# Minibinder mutations against an autophagy-related protein from Paramecium

The target is an autophagy-related protein from Paramecium.

Target sequence: MKQTLNFQNTRSFEERKNESDNCKQLYPNDVLVVVEQSSKSKLPKQNFIKFKMPNTMTIMNVLQYIKSKIKLSQYDSINLYCGKTLLRIDQTLKELYQSFRDQDGFLYINYIEMNSFGTQF

Starting binder sequence: DEEDDAAGGPFNMNLTGKWTKAQRESQLRFLKEYKAEIAAEKSPKIKASMQKLYEVMLAYYLEQLAKHAQ

The two are predicted to dock like this:
């Protein structure tokens, strides 16, 4: 059934780890990122977004990419989280990977719309 | 078959084979559309940041083409 939109539910740990190890061998200065919609989001359900970026890129760049990928305007407000930690737009993927990387080698980021009750901001 | 792969843009993690014509065209379309978004952006600060992201995406696209040209 097409229930979950999370990357970890689509592949075993070993499959994810093998994919990340292979990618890092080819692209050692990139961070492998999975962006997932928060289960608390009121927006239409979206599949995860799996991608790589140079480790010098910032959360601002991640926001710009995912808004373009899912067709949100650059002015739509969403928040990004690693676990319970709200991310700042000036944080780099290098520092976030060091702090929050999963054992499978991916960095997992969740997003949720700001003011999901108040639709006008 | 690969529902989101052709629409993935240059940060796509498909690292294994030659890109199909459809994949190349989809990535060029993504870049073209993003460039149009930059042109429409009114904030100089946001525009500059979008331009930086565009340049990274373009570099990745060209790198992938070179690797798979064999």
């Amino acid at each position: 059934m097409k229930q979950t939109l999370n990357f970890q539910n689509t592949r075993s740990f070993e499959e994810r780890k093998n994919e990340s190890d292979n990618c890092k061998q080819l692209y050692p200065n990139d961070v492998l990122v999975v962006v997932e919609q928060s289960s608390k989001s009121k927006l239409p359900k979206q599949n995860f977004i799996k991608f790589k970026m140079p480790n010098t890129m910032t959360i601002m760049n991640v926001l710009q990419y995912i808004k373009s990928k899912i067709k949100l305007s650059q002015y739509d407000s969403i928040n990004l989280y690693c676990g319970k930690t709200l991310l700042r737009i000036d944080q780099t993927l290098k520092e976030l990977y060091q702090s929050f990387r999963d054992q499978d080698g991916f960095l997992y980021i969740n997003y949720i719309e700001m003011n999901s009750f108040g639709t006008q901001f | 078959d690969e529902e989101d792969d052709a629409a993935g843009g240059p940060f796509n993690m498909n690292l294994t084979g030659k890109w199909t014509k459809a994949q190349r065209e989809s990535q060029l379309r993504f870049l073209k559309e993003y460039k149009a978004e930059i042109a429409a952006e009114k904030s100089p600060k946001i525009k500059a940041s979008m331009q930086k992201l565009y340049e990274v995406m373009l570099a990745y696209y060209l790198e992938q083409l070179a690797k798979h040209a064999q």

All complexes described here are computed models, and the binding outcomes are predicted from them rather than measured.

## The binder's loops and neighbouring helices

The first design changes leucine 15 to isoleucine, serine 49 to asparagine and leucine 53 to histidine. Predicted binding is far weaker than for the starting binder, which remains the incumbent. Originally, loop residue Leu15 rests against target Cys23 and Tyr27, while in helix 3 Ser49 hydrogen-bonds to target Gln64 and Leu53 lies against target Gln64 and Tyr65. A polar histidine may suit that patch poorly, but the mutant cannot be placed reliably and no single mutation can be blamed.

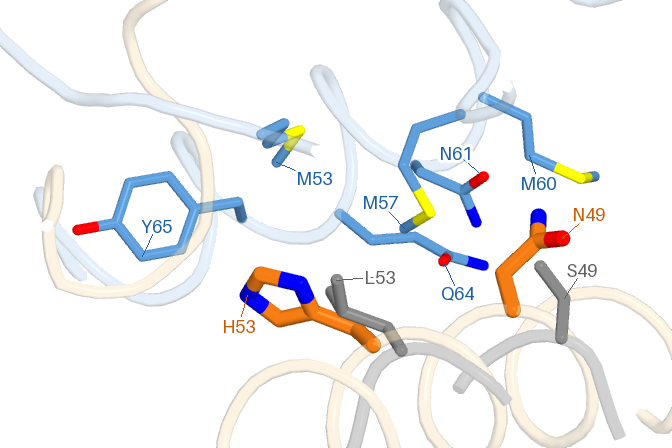
Leucine 53 to histidine and serine 49 to asparagine, overlaid on the earlier pose near target Gln64 and Tyr65, with old side chains gray, new ones orange and target residues blue. These views use one predicted model apiece and draw its polar contacts as dashes; the description keeps to bonds found in a majority of the models.

With leucine 15 to histidine, glutamate 37 to aspartate and glutamate 41 to glycine, predicted affinity falls. No dependable pose emerges. Binder Glu37 only grazes the target beforehand, so likelier causes are added polarity beside target Cys23 and Tyr27, or removal of the Glu41 side chain from a loop that hydrogen-bonds to target Tyr75.

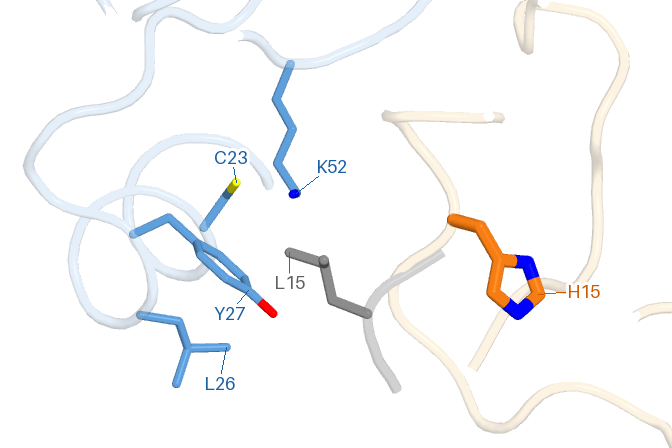
Leucine 15 to histidine, overlaid on the earlier pose near target Cys23, Leu26, Tyr27 and Lys52.

Serine 26 to aspartate, glutamine 64 to asparagine and alanine 66 to glutamate give stronger predicted binding, and this design becomes the incumbent. The shorter binder Asn64 leans on target Tyr27 where glutamine made a hydrogen bond, and the other two positions have no lasting contact before or after. As the pose shifts, the backbones of binder Pro10 and Leu15 gain hydrogen bonds to target Lys52 and Tyr27, respectively, while binder Glu33 loses its salt bridge to target Lys71. A better-seated loop may explain the gain, which belongs to the three mutations together.

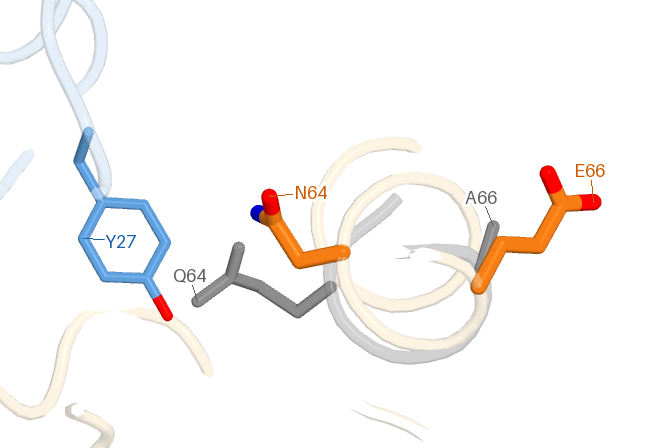
Glutamine 64 to asparagine and alanine 66 to glutamate, shown with target Tyr27 and the old binder overlaid on the new pose.

The next design combines aspartate 4 to tyrosine, methionine 13 to glutamate and methionine 50 to histidine, and predicted affinity falls sharply. In the incumbent, Asp4 touches target Phe48, Met50 hardly reaches the target, and Met13 occupies a pocket that includes target Glu19, Leu32, Phe51 and Phe106. Burying a carboxylate in this partly hydrophobic site is plausibly costly, although the mutant has no trustworthy pose to confirm it.

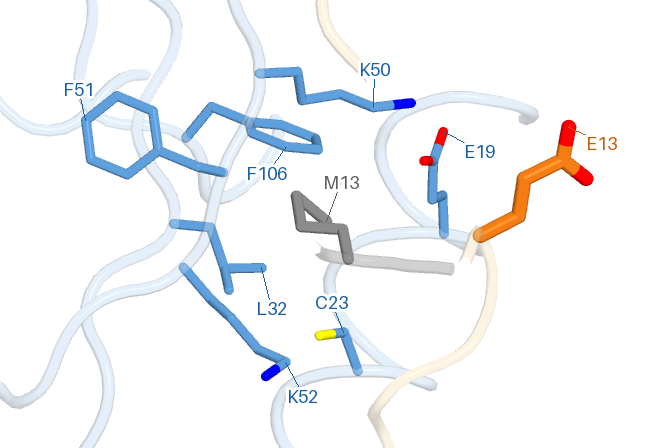
Methionine 13 to glutamate, overlaid on the earlier pose among target Glu19, Leu32, Phe51 and Phe106.

## Helix 3 and the surface around target Tyr27

Changing aspartate 5 to leucine, asparagine 64 to tryptophan and histidine 68 to phenylalanine makes predicted binding much weaker. The incumbent's Asp5, in helix 1, has no stable contact, whereas its Asn64 and His68 both meet target Tyr27. Larger aromatic rings might crowd this surface, but the mutant's placement is uncertain.

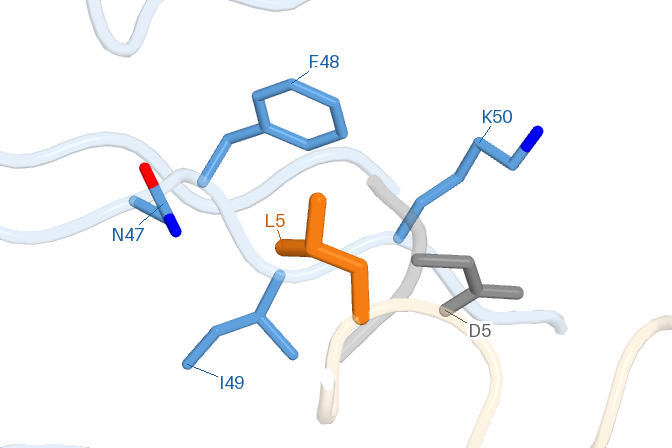
Aspartate 5 to leucine, shown with target Asn47, Phe48, Ile49 and Lys50.

Histidine 68 to asparagine alone leaves predicted affinity about the same and is not kept. Histidine lies against target Leu26 and Tyr27, while asparagine only brushes Tyr27, suggesting that this packing near the helix end contributes little.

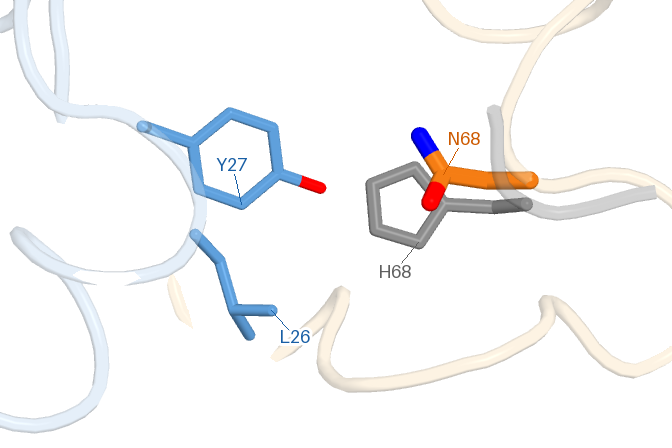
Histidine 68 to asparagine beside target Leu26 and Tyr27.

After tyrosine 60 to threonine, predicted binding is essentially unchanged, and the incumbent stays. Binder Tyr60 contacts target Tyr27 and Pro54 and hydrogen-bonds to target Asp30 and Lys52, whereas threonine scarcely reaches Lys52. New contacts may compensate: binder Val56 meets target Pro54, and binder Glu63 and Asn64 engage target Tyr27 through packing and a hydrogen bond, respectively.

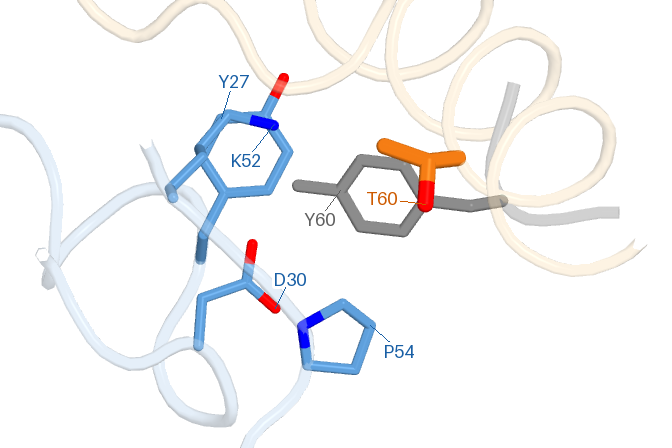
Tyrosine 60 to threonine beside target Tyr27, Asp30, Lys52 and Pro54.

Glutamate 41 to glycine, methionine 57 to isoleucine and tyrosine 60 to phenylalanine together bring a large fall in predicted affinity. No reliable pose results. Phenylalanine lacks the hydroxyl available to target Asp30 and Lys52, yet the threonine design tolerates losing those bonds. Since the incumbent's Glu41 and Met57 make little or no contact, the contacts do not explain so large a loss.

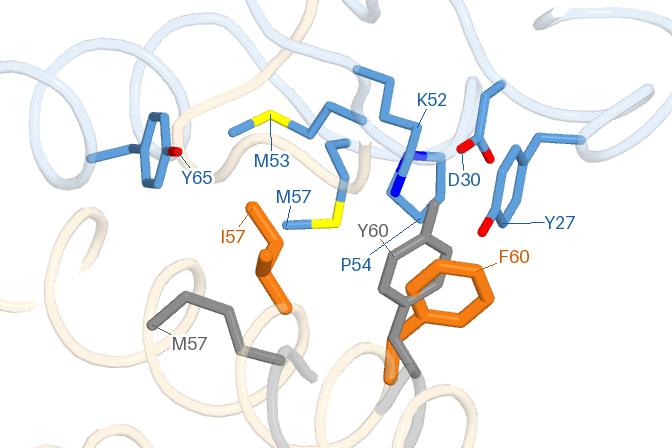
Tyrosine 60 to phenylalanine and methionine 57 to isoleucine, overlaid on the earlier pose near target Asp30, Lys52, Pro54 and Tyr65.

## The helices and the surfaces around target Tyr65, Asp30 and Arg11

With glutamine 27 to methionine, predicted affinity rises greatly, making this the new incumbent. Glutamine at this helix 2 position has no persistent partner, but methionine settles against target Tyr65, where its flexible, nonpolar side chain probably suits the aromatic ring. The pose also shifts. Binder Pro10 and Phe11 lose their backbone hydrogen bonds to target Lys52, and binder Met13 now pairs with the backbone of target Lys50.

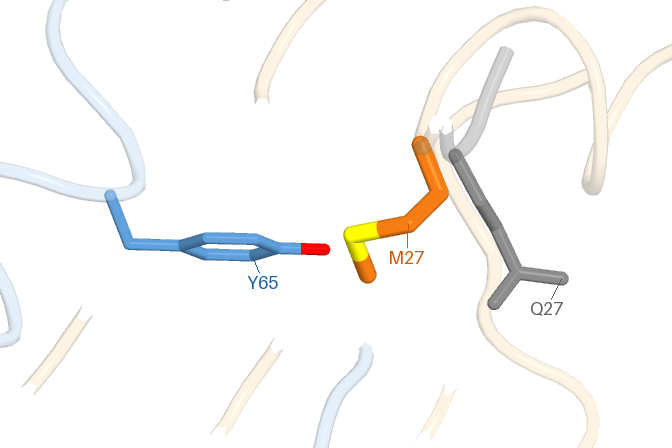
Glutamine 27 to methionine beside target Tyr65, with the old binder overlaid on the new pose.

Mutating methionine 27 to arginine yields weaker predicted binding. The binder adopts a different pose, with arginine against target Tyr27 and in a salt bridge with target Asp30. That charge pair apparently does not make up for the arrangement that places methionine on target Tyr65.

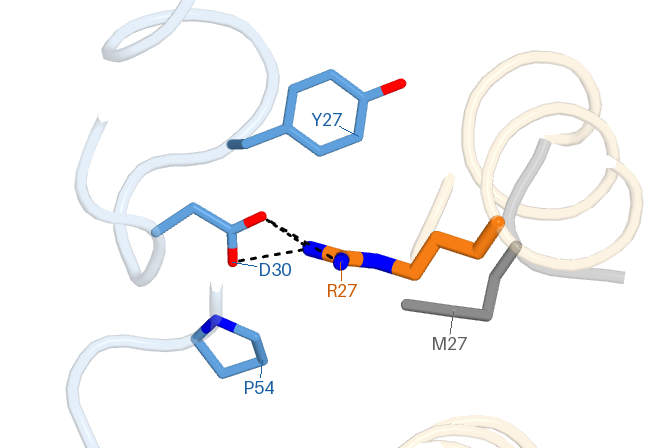
Methionine 27 to arginine near target Tyr27, Asp30 and Pro54, with the old binder overlaid on the new pose.

For tyrosine 60 to valine, predicted affinity falls steeply. The incumbent's tyrosine hydrogen-bonds to target Asp30 and lies along target Lys52, while valine holds no regular contact and the pose changes. Because similarly sized threonine is tolerated earlier, size alone is an insufficient explanation. Polarity may matter, or the pose adopted with binder Met27 may depend more on Tyr60.

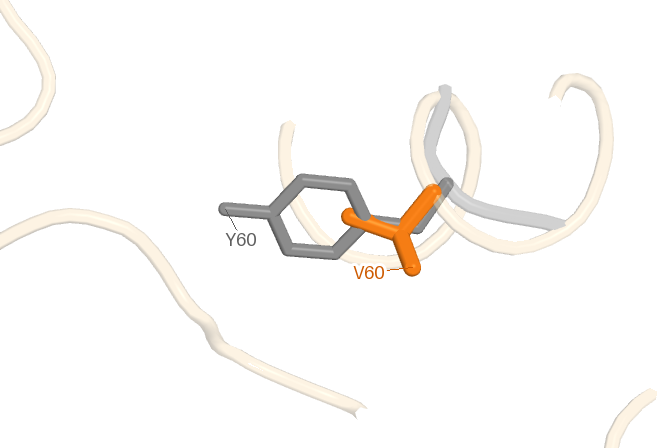
Tyrosine 60 to valine, with the old binder overlaid on the new pose and no target residue close enough to draw.

Alanine 7 to glutamine makes no appreciable difference to predicted binding and is not carried forward. This helix 1 position trades contact with target Thr10 for a glancing approach to target Arg11, and neither seems important.

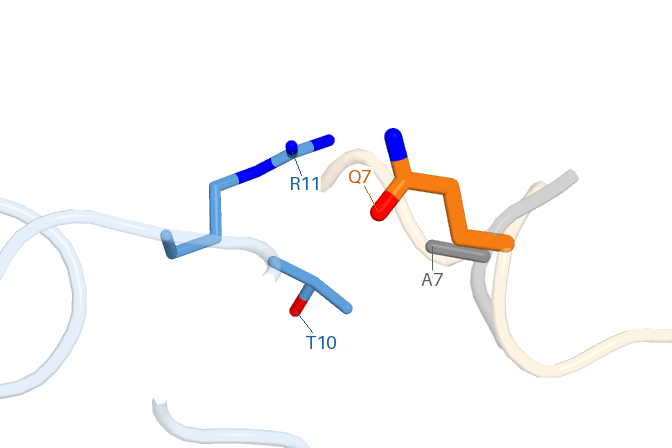
Alanine 7 to glutamine beside target Thr10 and Arg11.

## The target helix from Asn61 to Lys69

A design with alanine 6 to valine, aspartate 26 to leucine and leucine 53 to glutamine has far weaker predicted binding. In the incumbent, Ala6 has no consistent partner, Asp26 now forms a salt bridge with target Lys69, and Leu53 nestles against target Met53, Met57 and Asn61. Removing the charge or placing an amide against the methionines could each hurt, but the mutant's pose is unresolved and the effects cannot be separated.

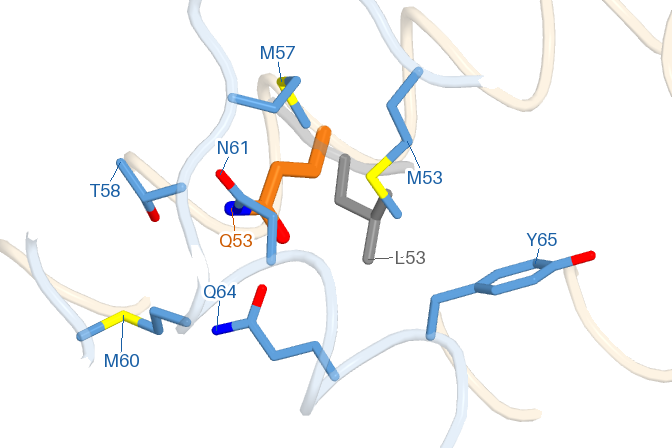
Leucine 53 to glutamine, overlaid on the earlier pose near target Met53, Met57, Asn61 and Tyr65.

When phenylalanine 11 to glycine accompanies methionine 27 to asparagine and methionine 50 to lysine, predicted affinity falls. Glycine gives up most of the ring's contact with target Ile49 and Lys69, and asparagine replaces packing against target Tyr65 with a hydrogen bond. Binder position 50 stays marginal, while binder Glu37 loses its salt bridge to target Lys67. Reduced nonpolar contact is a plausible shared cause.

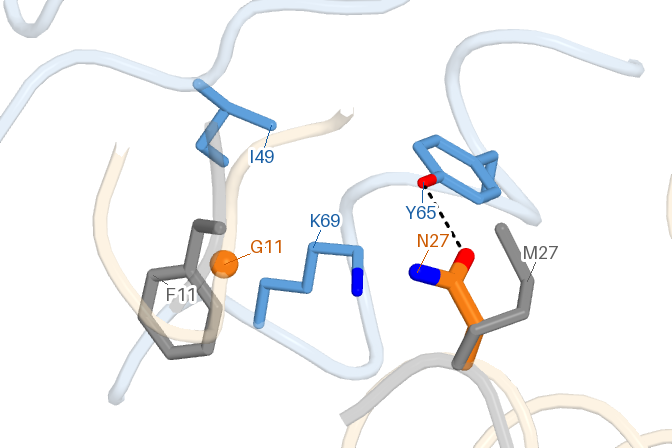
Phenylalanine 11 to glycine and methionine 27 to asparagine, shown with target Ile49, Tyr65 and Lys69.

Tyrosine 34 to leucine makes predicted binding stronger, and the design replaces the incumbent. The helix 2 tyrosine touches and hydrogen-bonds to target Gln64, whereas leucine has no sustained target contact. The benefit may therefore be indirect: binder Ser49 gains a hydrogen bond to target Gln64 and binder Arg29 gains one to target Ser68, although binder Leu53 loses contact with target Asn61.

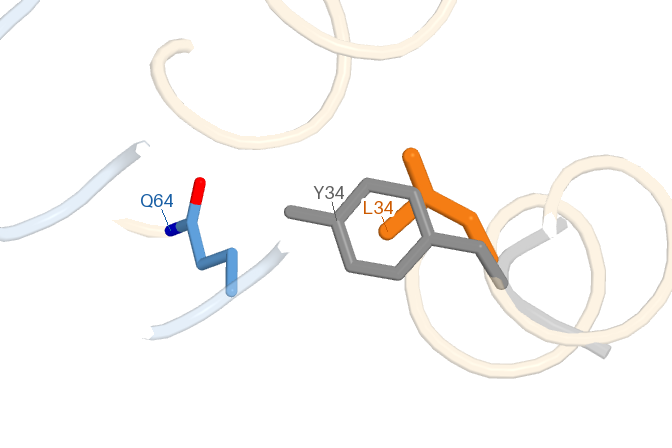
Tyrosine 34 to leucine near target Gln64.

With arginine 29 to methionine, predicted affinity holds roughly level, so arginine is retained. Methionine makes no lasting contact, removing both the hydrogen bond to target Ser68 and a positive charge close to target Lys69. The lost bond and the relieved repulsion may cancel.

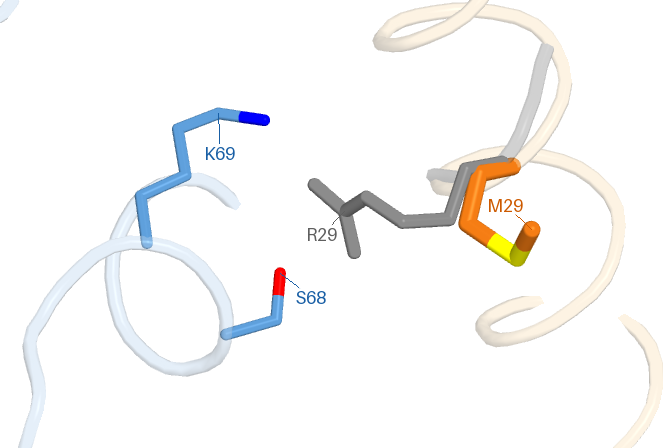
Arginine 29 to methionine near target Ser68 and Lys69.

## The whole interface

The best design carries serine 26 to aspartate, glutamine 27 to methionine, tyrosine 34 to leucine, glutamine 64 to asparagine and alanine 66 to glutamate. Its predicted binding is far stronger than the starting binder's, and its interface is modelled with confidence.

Final binder sequence: DEEDDAAGGPFNMNLTGKWTKAQREDMLRFLKELKAEIAAEKSPKIKASMQKLYEVMLAYYLENLEKHAQ

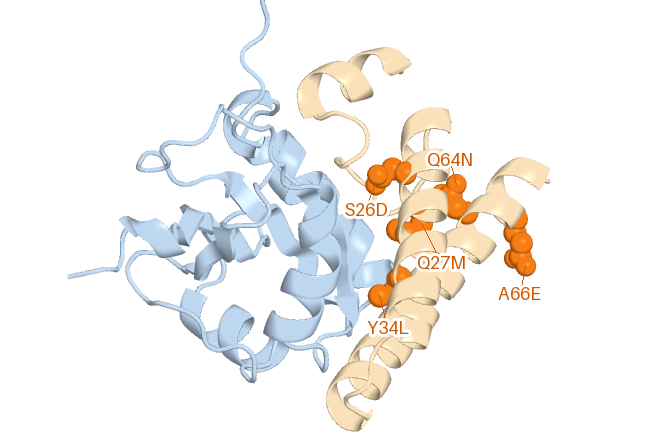
The final complex, with the target pale blue, the binder pale orange and side chains that differ from the start as orange spheres.

The predictions favor a binder loop that pairs with the backbone of target Lys50 and presents hydrophobic side chains. Binder Phe11 lies on target Ile49, and binder Leu15 fills the pocket around target Leu32, Phe51 and Phe106 that binder Met13 initially occupies. They also favor nonpolar cover for target Tyr65 and the nearby methionines, supplied by binder Met27, Phe30, Leu53, Val56 and Met57. Among these residues, only Met27 is supported by single mutations.

Around this core, the favored design pairs Asp26 and Glu37 with target Lys69 and Lys67, keeps Tyr60 against target Asp30 and Lys52, and has leucine at position 34, with Ser49 bonding to target Gln64. Binder positions 7, 29 and 68 tolerate the single mutations tried. The predictions disfavor arginine at binder position 27 and, in the later pose, valine at 60. Less certainly, because those mutations come in groups, they disfavor polar or charged residues at 13, 15 and 53, glycine at 11 or 41, and bulky aromatics at 64 and 68.